Q: The target is DUF3303 domain-containing protein, with this sequence: MTNRIKFIWDFHGPNGKPTAEHHIKHLGEFVEAKNLQNTILGVEQITPNHHIAFLVVDKELMDSLRAILKPNRGQYYEEE

The starting minibinder is: MKFKVRRFEAINLDKDTPMSEYEVYDENNNYLAEIEFDHKTKILYLYYMKDGEIYILEKKSKEVDIDELLEIIR

Here is the predicted structure of the unmutated complex.
């Protein structure tokens, strides 16, 4: 049922939002450079002092991409 | 206060261990708390805000008792 994984990077502290946004810029450059398909990028606020950057990728790419990009955690992505 | 709770199956990518994550929201979809539970280590993390302060609880737990955790953040 789940074909994709959401990689998550956690950024804590008062500078979390701009840090997460900066990370997303680099993730976007990586996605384009590697011509990755079926991706979703974004930033999300958990609390005022906790933001995340996320990248949704095909689950089959999990092991190769986690070694390169080193996300903190992964959520198995619910398809809609 | 009523809570909305979303549950996600997850993985700790450093330890390669299965996790469950819960997101807790109020009725207006304001994010109130995050619960993370590692099913192998049995370590539970609760991150929440109360009265403008940020709290972090870490404990060893056999399971996630969501009602107990919601009472902490209430």

All structures and binding effects here are computational predictions, not measurements.

What happens with glutamate in place of the binder's Leu13?

A: This loop leucine rests against the target's Phe7, Arg66, Pro71, Arg73 and Gly74, and its backbone hydrogen-bonds to Arg66. Computed binding goes down, so the starting design remains the template, the best so far. No reliable pose emerges; a charge probably suits this partly nonpolar site poorly.

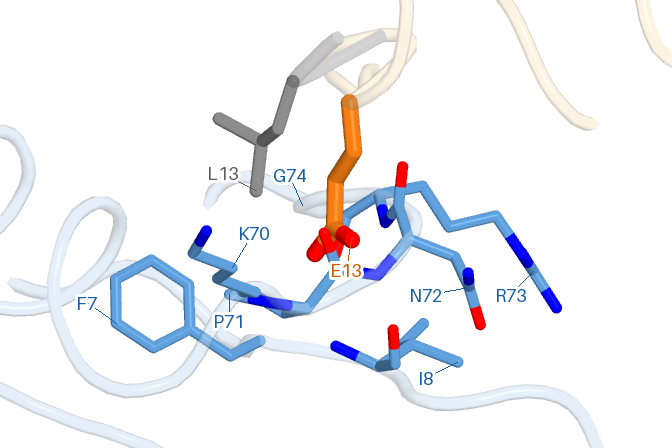
Glutamate (orange) in place of Leu13 (gray), overlaid on the earlier pose, with target Phe7, Pro71 and Arg73 in blue. Throughout, dashed lines are the polar contacts of just the one model drawn; the text counts only contacts that most of the models share.

Q: And phenylalanine in place of Tyr31?

A: Tyr31, in another loop, leans on the target's Ile46. Computed binding holds about level, and the template stays. The hydroxyl may be dispensable, though this design's placement is uncertain.

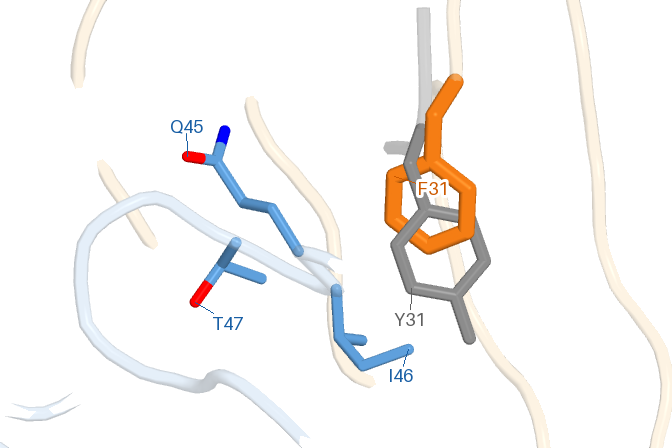
Phenylalanine in place of Tyr31, with target Ile46 and Thr47.

Q: What about serine in place of Ile11?

A: This first-strand isoleucine touches the target's Gly74 and Tyr76 and pairs its backbone with Gly74. The mutation sends computed binding down and is dropped. There is no dependable pose, but small, polar serine presumably cannot replace the hydrophobic packing.

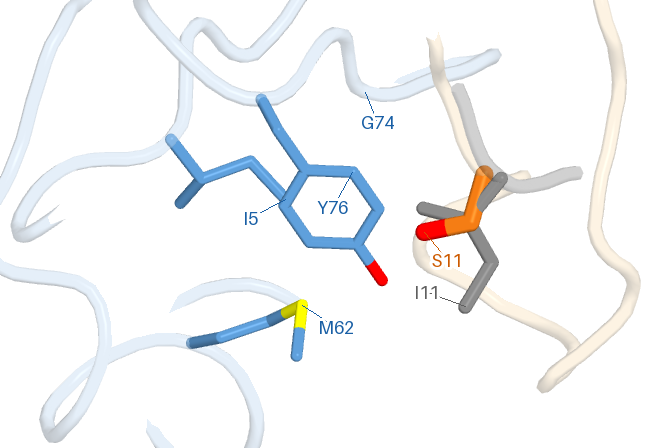
Serine in place of Ile11, overlaid on the earlier pose, with target Gly74 and Tyr76.

Q: How does phenylalanine in place of Leu13 fare?

A: The leucine occupies the site around the target's Phe7 and Pro71. Computed binding goes up, making this design the template. Phe13 keeps the leucine's contacts, reaches the target's Met62 and Asn72, and forms a backbone hydrogen bond with Asn72, while the binder's Ile11 loses its packing against Gly74. The larger ring seems to fill the site better.

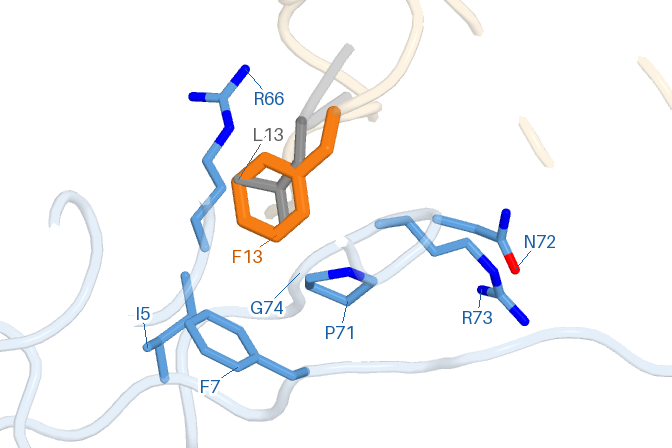
Phenylalanine in place of Leu13, with target Phe7, Arg66 and Asn72.

Q: And alanine in place of Phe13?

A: Phe13 nestles among the target's Phe7, Met62, Arg66 and Pro71 through Gly74. With alanine, computed binding goes down sharply, and no trustworthy pose remains. A methyl group likely leaves the site mostly empty.

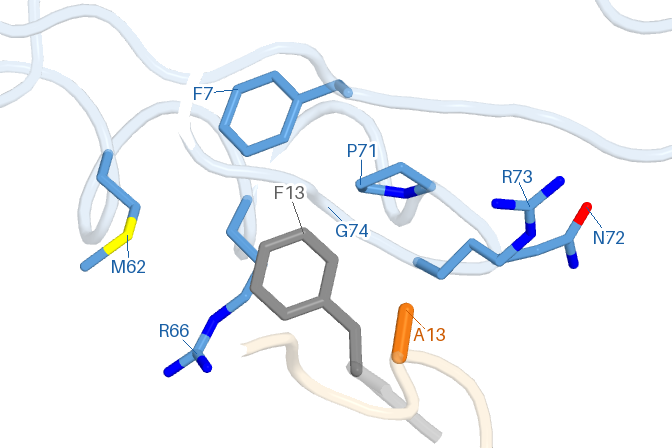
Alanine in place of Phe13, with target Phe7, Met62 and Pro71.

Q: What does serine in place of Ile11 do on this template?

A: Here Ile11 lies against the target's Tyr76 and still pairs with Gly74. Computed binding goes far down, leaving the pose unresolved. Serine could make the same backbone bond, so the missing nonpolar bulk is again the likely cause.

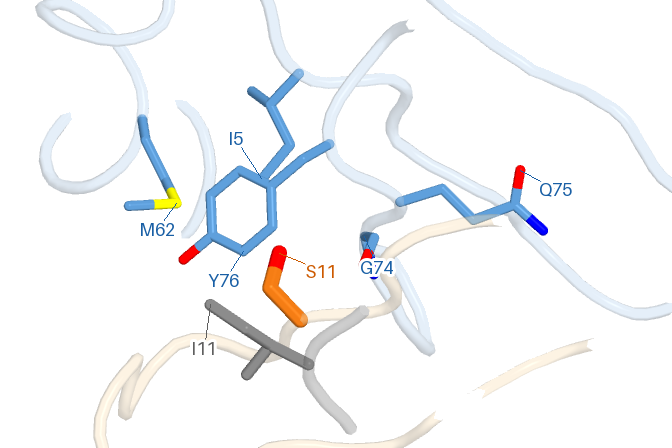
Serine in place of Ile11, overlaid on the template's pose, with target Met62 and Tyr76.

Q: What about tyrosine in place of Ile54?

A: Ile54, on the fifth strand, contacts the target's Asn49. Computed binding is essentially unchanged, so isoleucine stays. The tyrosine meets the target's Thr47 instead, apparently an even trade.

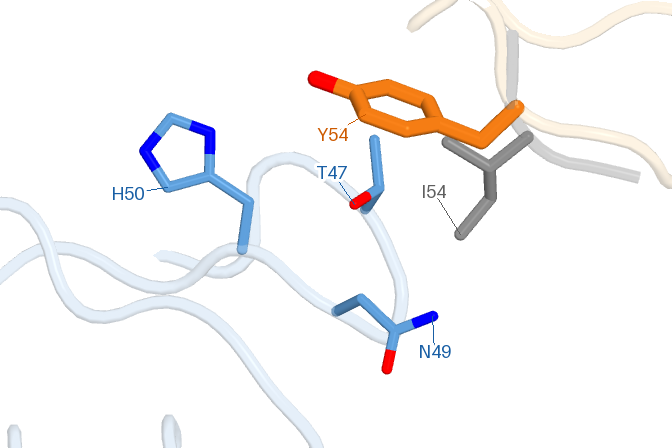
Tyrosine in place of Ile54, with target Thr47, Asn49 and His50.

Q: And tyrosine in place of Phe13?

A: The phenylalanine's neighbors include the target's Phe7, Met62 and Pro71. Adding a hydroxyl brings computed binding down. Without a reliable pose the reason is tentative, but the site may lack room or a hydrogen-bond partner for that group.

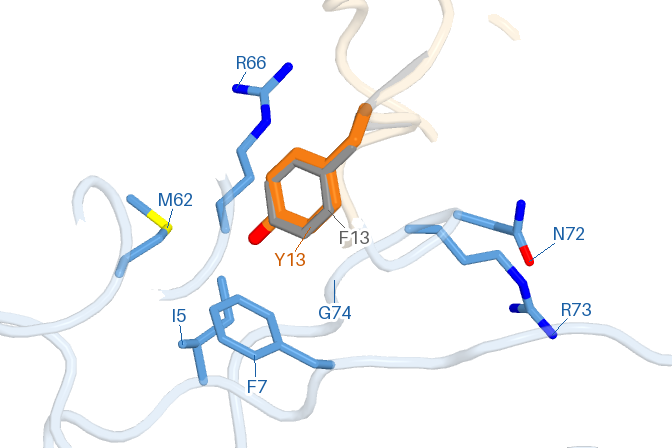
Tyrosine in place of Phe13, with target Ile5, Phe7 and Met62.

Q: Suppose a design combines lysine in place of Arg6, threonine in place of Ala10 and glutamine in place of Met49?

A: On the first strand, Arg6 forms a salt bridge with the target's Glu78 and Ala10 touches its Gln75; fourth-strand Met49 meets its Pro48. Computed binding goes down steeply, and none of these mutations is kept. The pose is uncertain, and the loss cannot be assigned to any one of them.

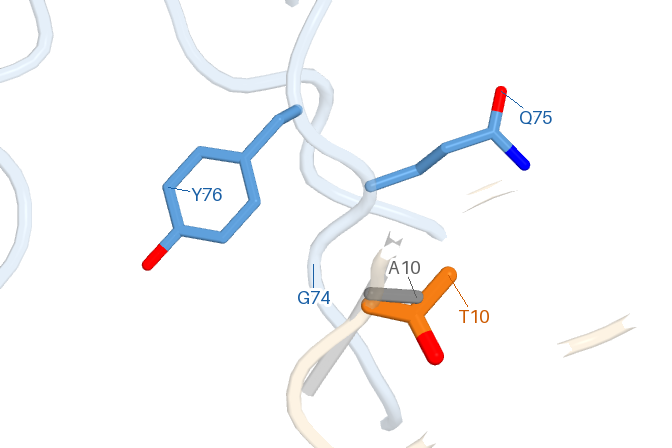
Threonine in place of Ala10, with target Gly74, Gln75 and Tyr76.

Q: What comes of leucine in place of Glu21?

A: This second-strand glutamate lies along the target's Arg73, forms a salt bridge with it and hydrogen-bonds to Gln75. Computed binding goes down a long way, with no settled pose. Leucine can make neither polar interaction, which probably accounts for the loss.

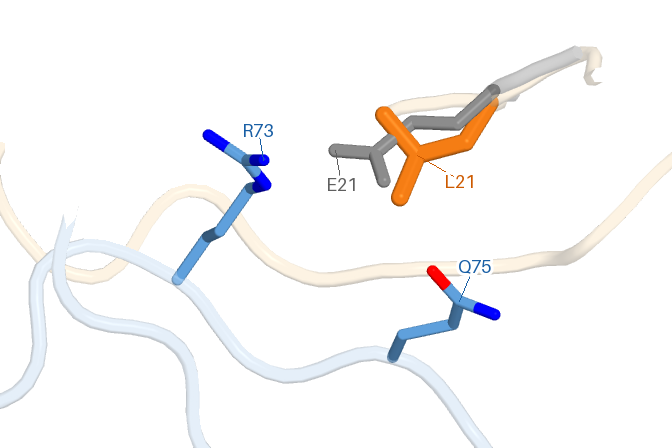
Leucine in place of Glu21, with target Arg73 and Gln75.

Q: And alanine in place of Glu21?

A: The template still has glutamate linking the target's Arg73 and Gln75. Again computed binding goes down heavily and the pose is unclear. Since a small side chain also fares badly, lost polar bonding is a likelier explanation than crowding.

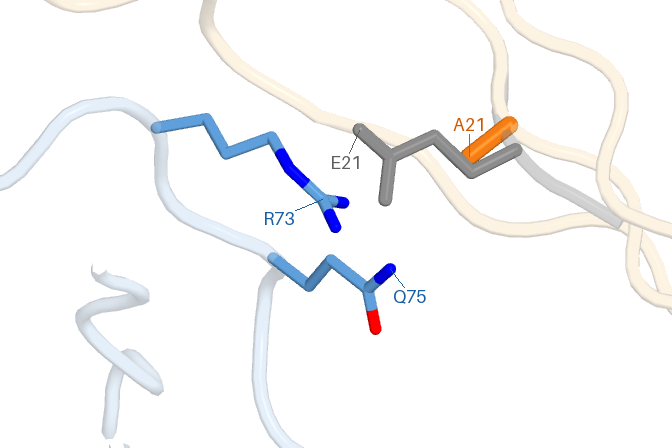
Alanine in place of Glu21, with target Arg73 and Gln75.

Q: How about arginine in place of Glu34, aspartate in place of Glu53 and glutamate in place of Ile54 together?

A: Third-strand Glu34 forms a salt bridge with the target's Arg73. On the fifth strand, Glu53 has no lasting contact and Ile54 touches the target's Asn49. Computed binding goes up markedly, and this design becomes the template.

Glu54 hydrogen-bonds to the target's His50, and Asp53 grazes its Asn49. The binder's Glu21 and Met49 stop packing against Arg73 and Pro48, respectively. The new hydrogen bond may help, but Arg34 puts a like charge beside Arg73, so the contacts explain the gain only partly and single out no mutation.

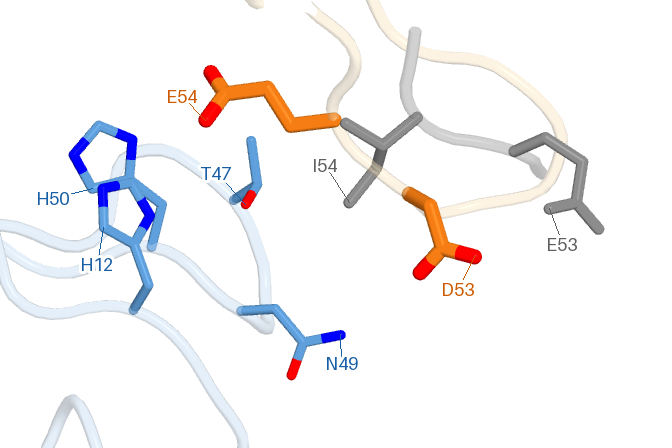
Glutamate in place of Ile54 and aspartate in place of Glu53, with the old binder overlaid on the new pose near target Asn49 and His50.

Q: What about glutamate in place of Phe13?

A: Phe13 still sits against the target's Phe7, Met62 and Arg66. Computed binding goes down severely, and no credible pose results. Even with Arg66 nearby, a carboxylate appears to be a poor substitute for a nonpolar ring.

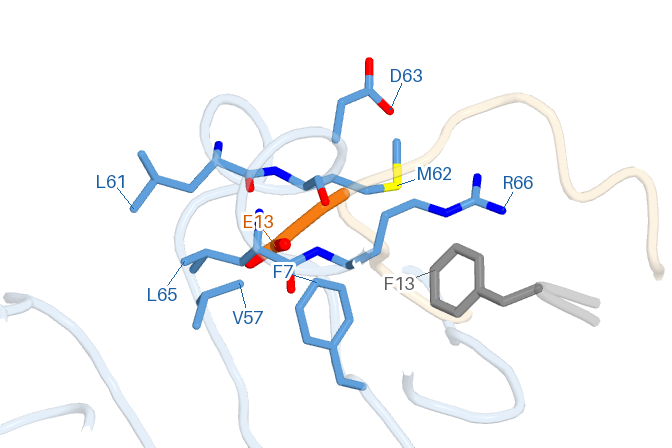
Glutamate in place of Phe13, overlaid on the earlier pose, with target Phe7, Met62 and Arg66.

Q: And lysine in place of Glu58?

A: Glu58, on the fifth strand, has no consistent contact with the target. Computed binding goes up, and the mutation joins the template. Lys58 has no steady partner either. Elsewhere, Glu21 regains its packing against the target's Arg73, and Glu54 trades its hydrogen bond to the target's His50 for one to Thr47. The effect looks indirect, perhaps through overall charge.

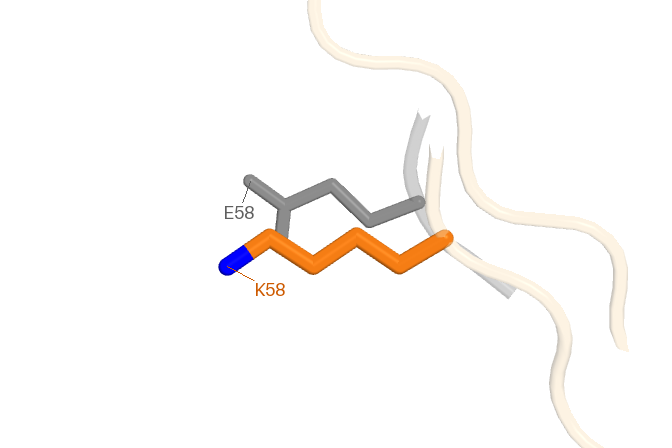
Lysine in place of Glu58, with no target residue close enough to draw.

Q: What follows from tyrosine in place of Asp16, threonine in place of Glu21 and phenylalanine in place of Tyr31?

A: Second-strand Asp16 forms a salt bridge with the target's Arg66, Glu21 engages its Arg73 and Gln75, and Tyr31 covers its Ile46 and Thr47. Computed binding goes down greatly, so the template stands.

Tyr16 merely rests on Arg66 and Thr21 only brushes Gln75, while Phe31 keeps the tyrosine's contacts. Phe13 gains the target's Ile5, but it and the binder's Asp14 lose their backbone bonds to Asn72. The missing salt bridges are plausible causes, though this design cannot separate the mutations.

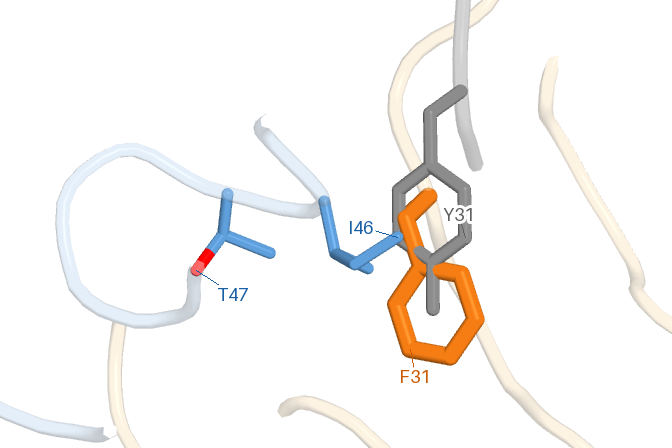
Phenylalanine in place of Tyr31, beside target Ile46 and Thr47.

Q: And methionine in place of Arg34?

A: Arg34 sits near the target's Arg73, positive beside positive. Computed binding goes far down, so arginine stays. Met34 packs against Arg73, the binder's Glu36 gains a salt bridge to it, and the binder's Glu23 hydrogen-bonds to Gln75. Met49 picks up the target's Pro48, while Tyr31 loses its contact with Thr47. These mostly attractive new contacts do not explain the drop.

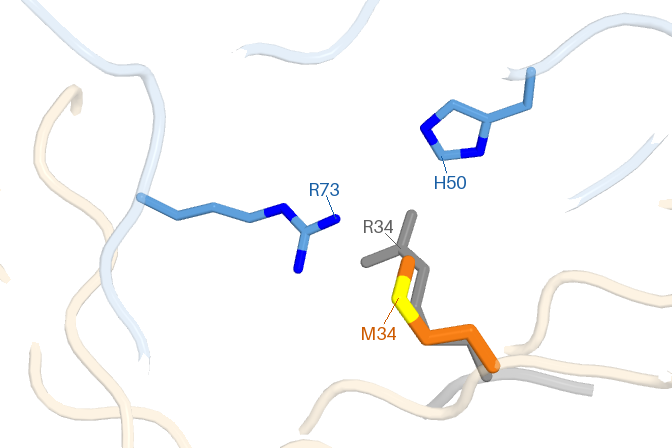
Methionine in place of Arg34, with target His50 and Arg73.

Q: What about glutamine in place of Phe13?

A: Phe13 spans the target's Phe7, Met62, Arg66 and Pro71 through Gly74. Glutamine takes computed binding down sharply, and the binder cannot be placed reliably. A polar side chain seems unsuited here even when uncharged.

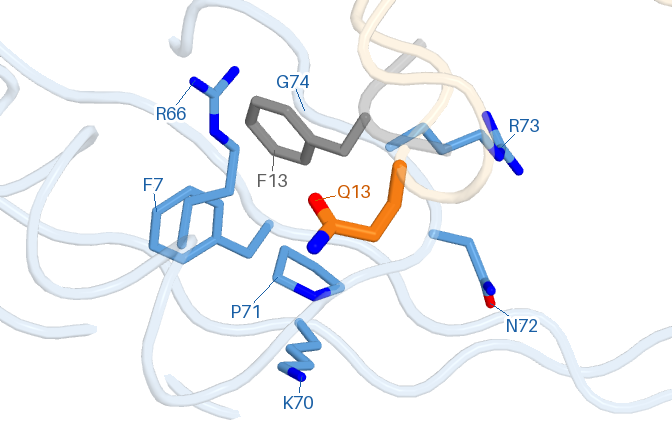
Glutamine in place of Phe13, with target Phe7, Arg66 and Pro71.

Q: Which design comes out best?

A: The template carrying Phe13, Arg34, Asp53, Glu54 and Lys58, whose computed binding is far above the start's: MKFKVRRFEAINFDKDTPMSEYEVYDENNNYLARIEFDHKTKILYLYYMKDGDEYILKKKSKEVDIDELLEIIR

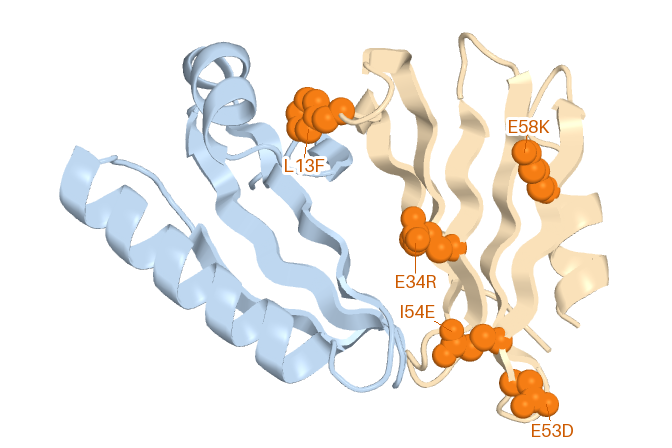
The final complex, with the target pale blue, the binder pale orange and side chains that differ from the start as orange spheres.

Q: So what does this target want from a binder?

A: The predictions favor phenylalanine at binder position 13, against the target's Phe7, Met62 and Pro71, and a nonpolar side chain such as isoleucine at 11, on a strand paired with the target's Gly74 and Tyr76. They also favor glutamate at 21, facing the target's Arg73 and Gln75. Aspartate at 16 and an aromatic ring at 31 contact the target too, though their separate worth is less clear.

Position 54 tolerates isoleucine or tyrosine, and the best design uses glutamate there to hydrogen-bond to the target's Thr47 and Asn49. Arginine is preferred over methionine at 34, and lysine over glutamate at 58, for reasons the contacts leave open. The predictions disfavor small, polar or acidic residues at 13, even tyrosine, along with serine at 11 and any loss of the carboxylate at 21.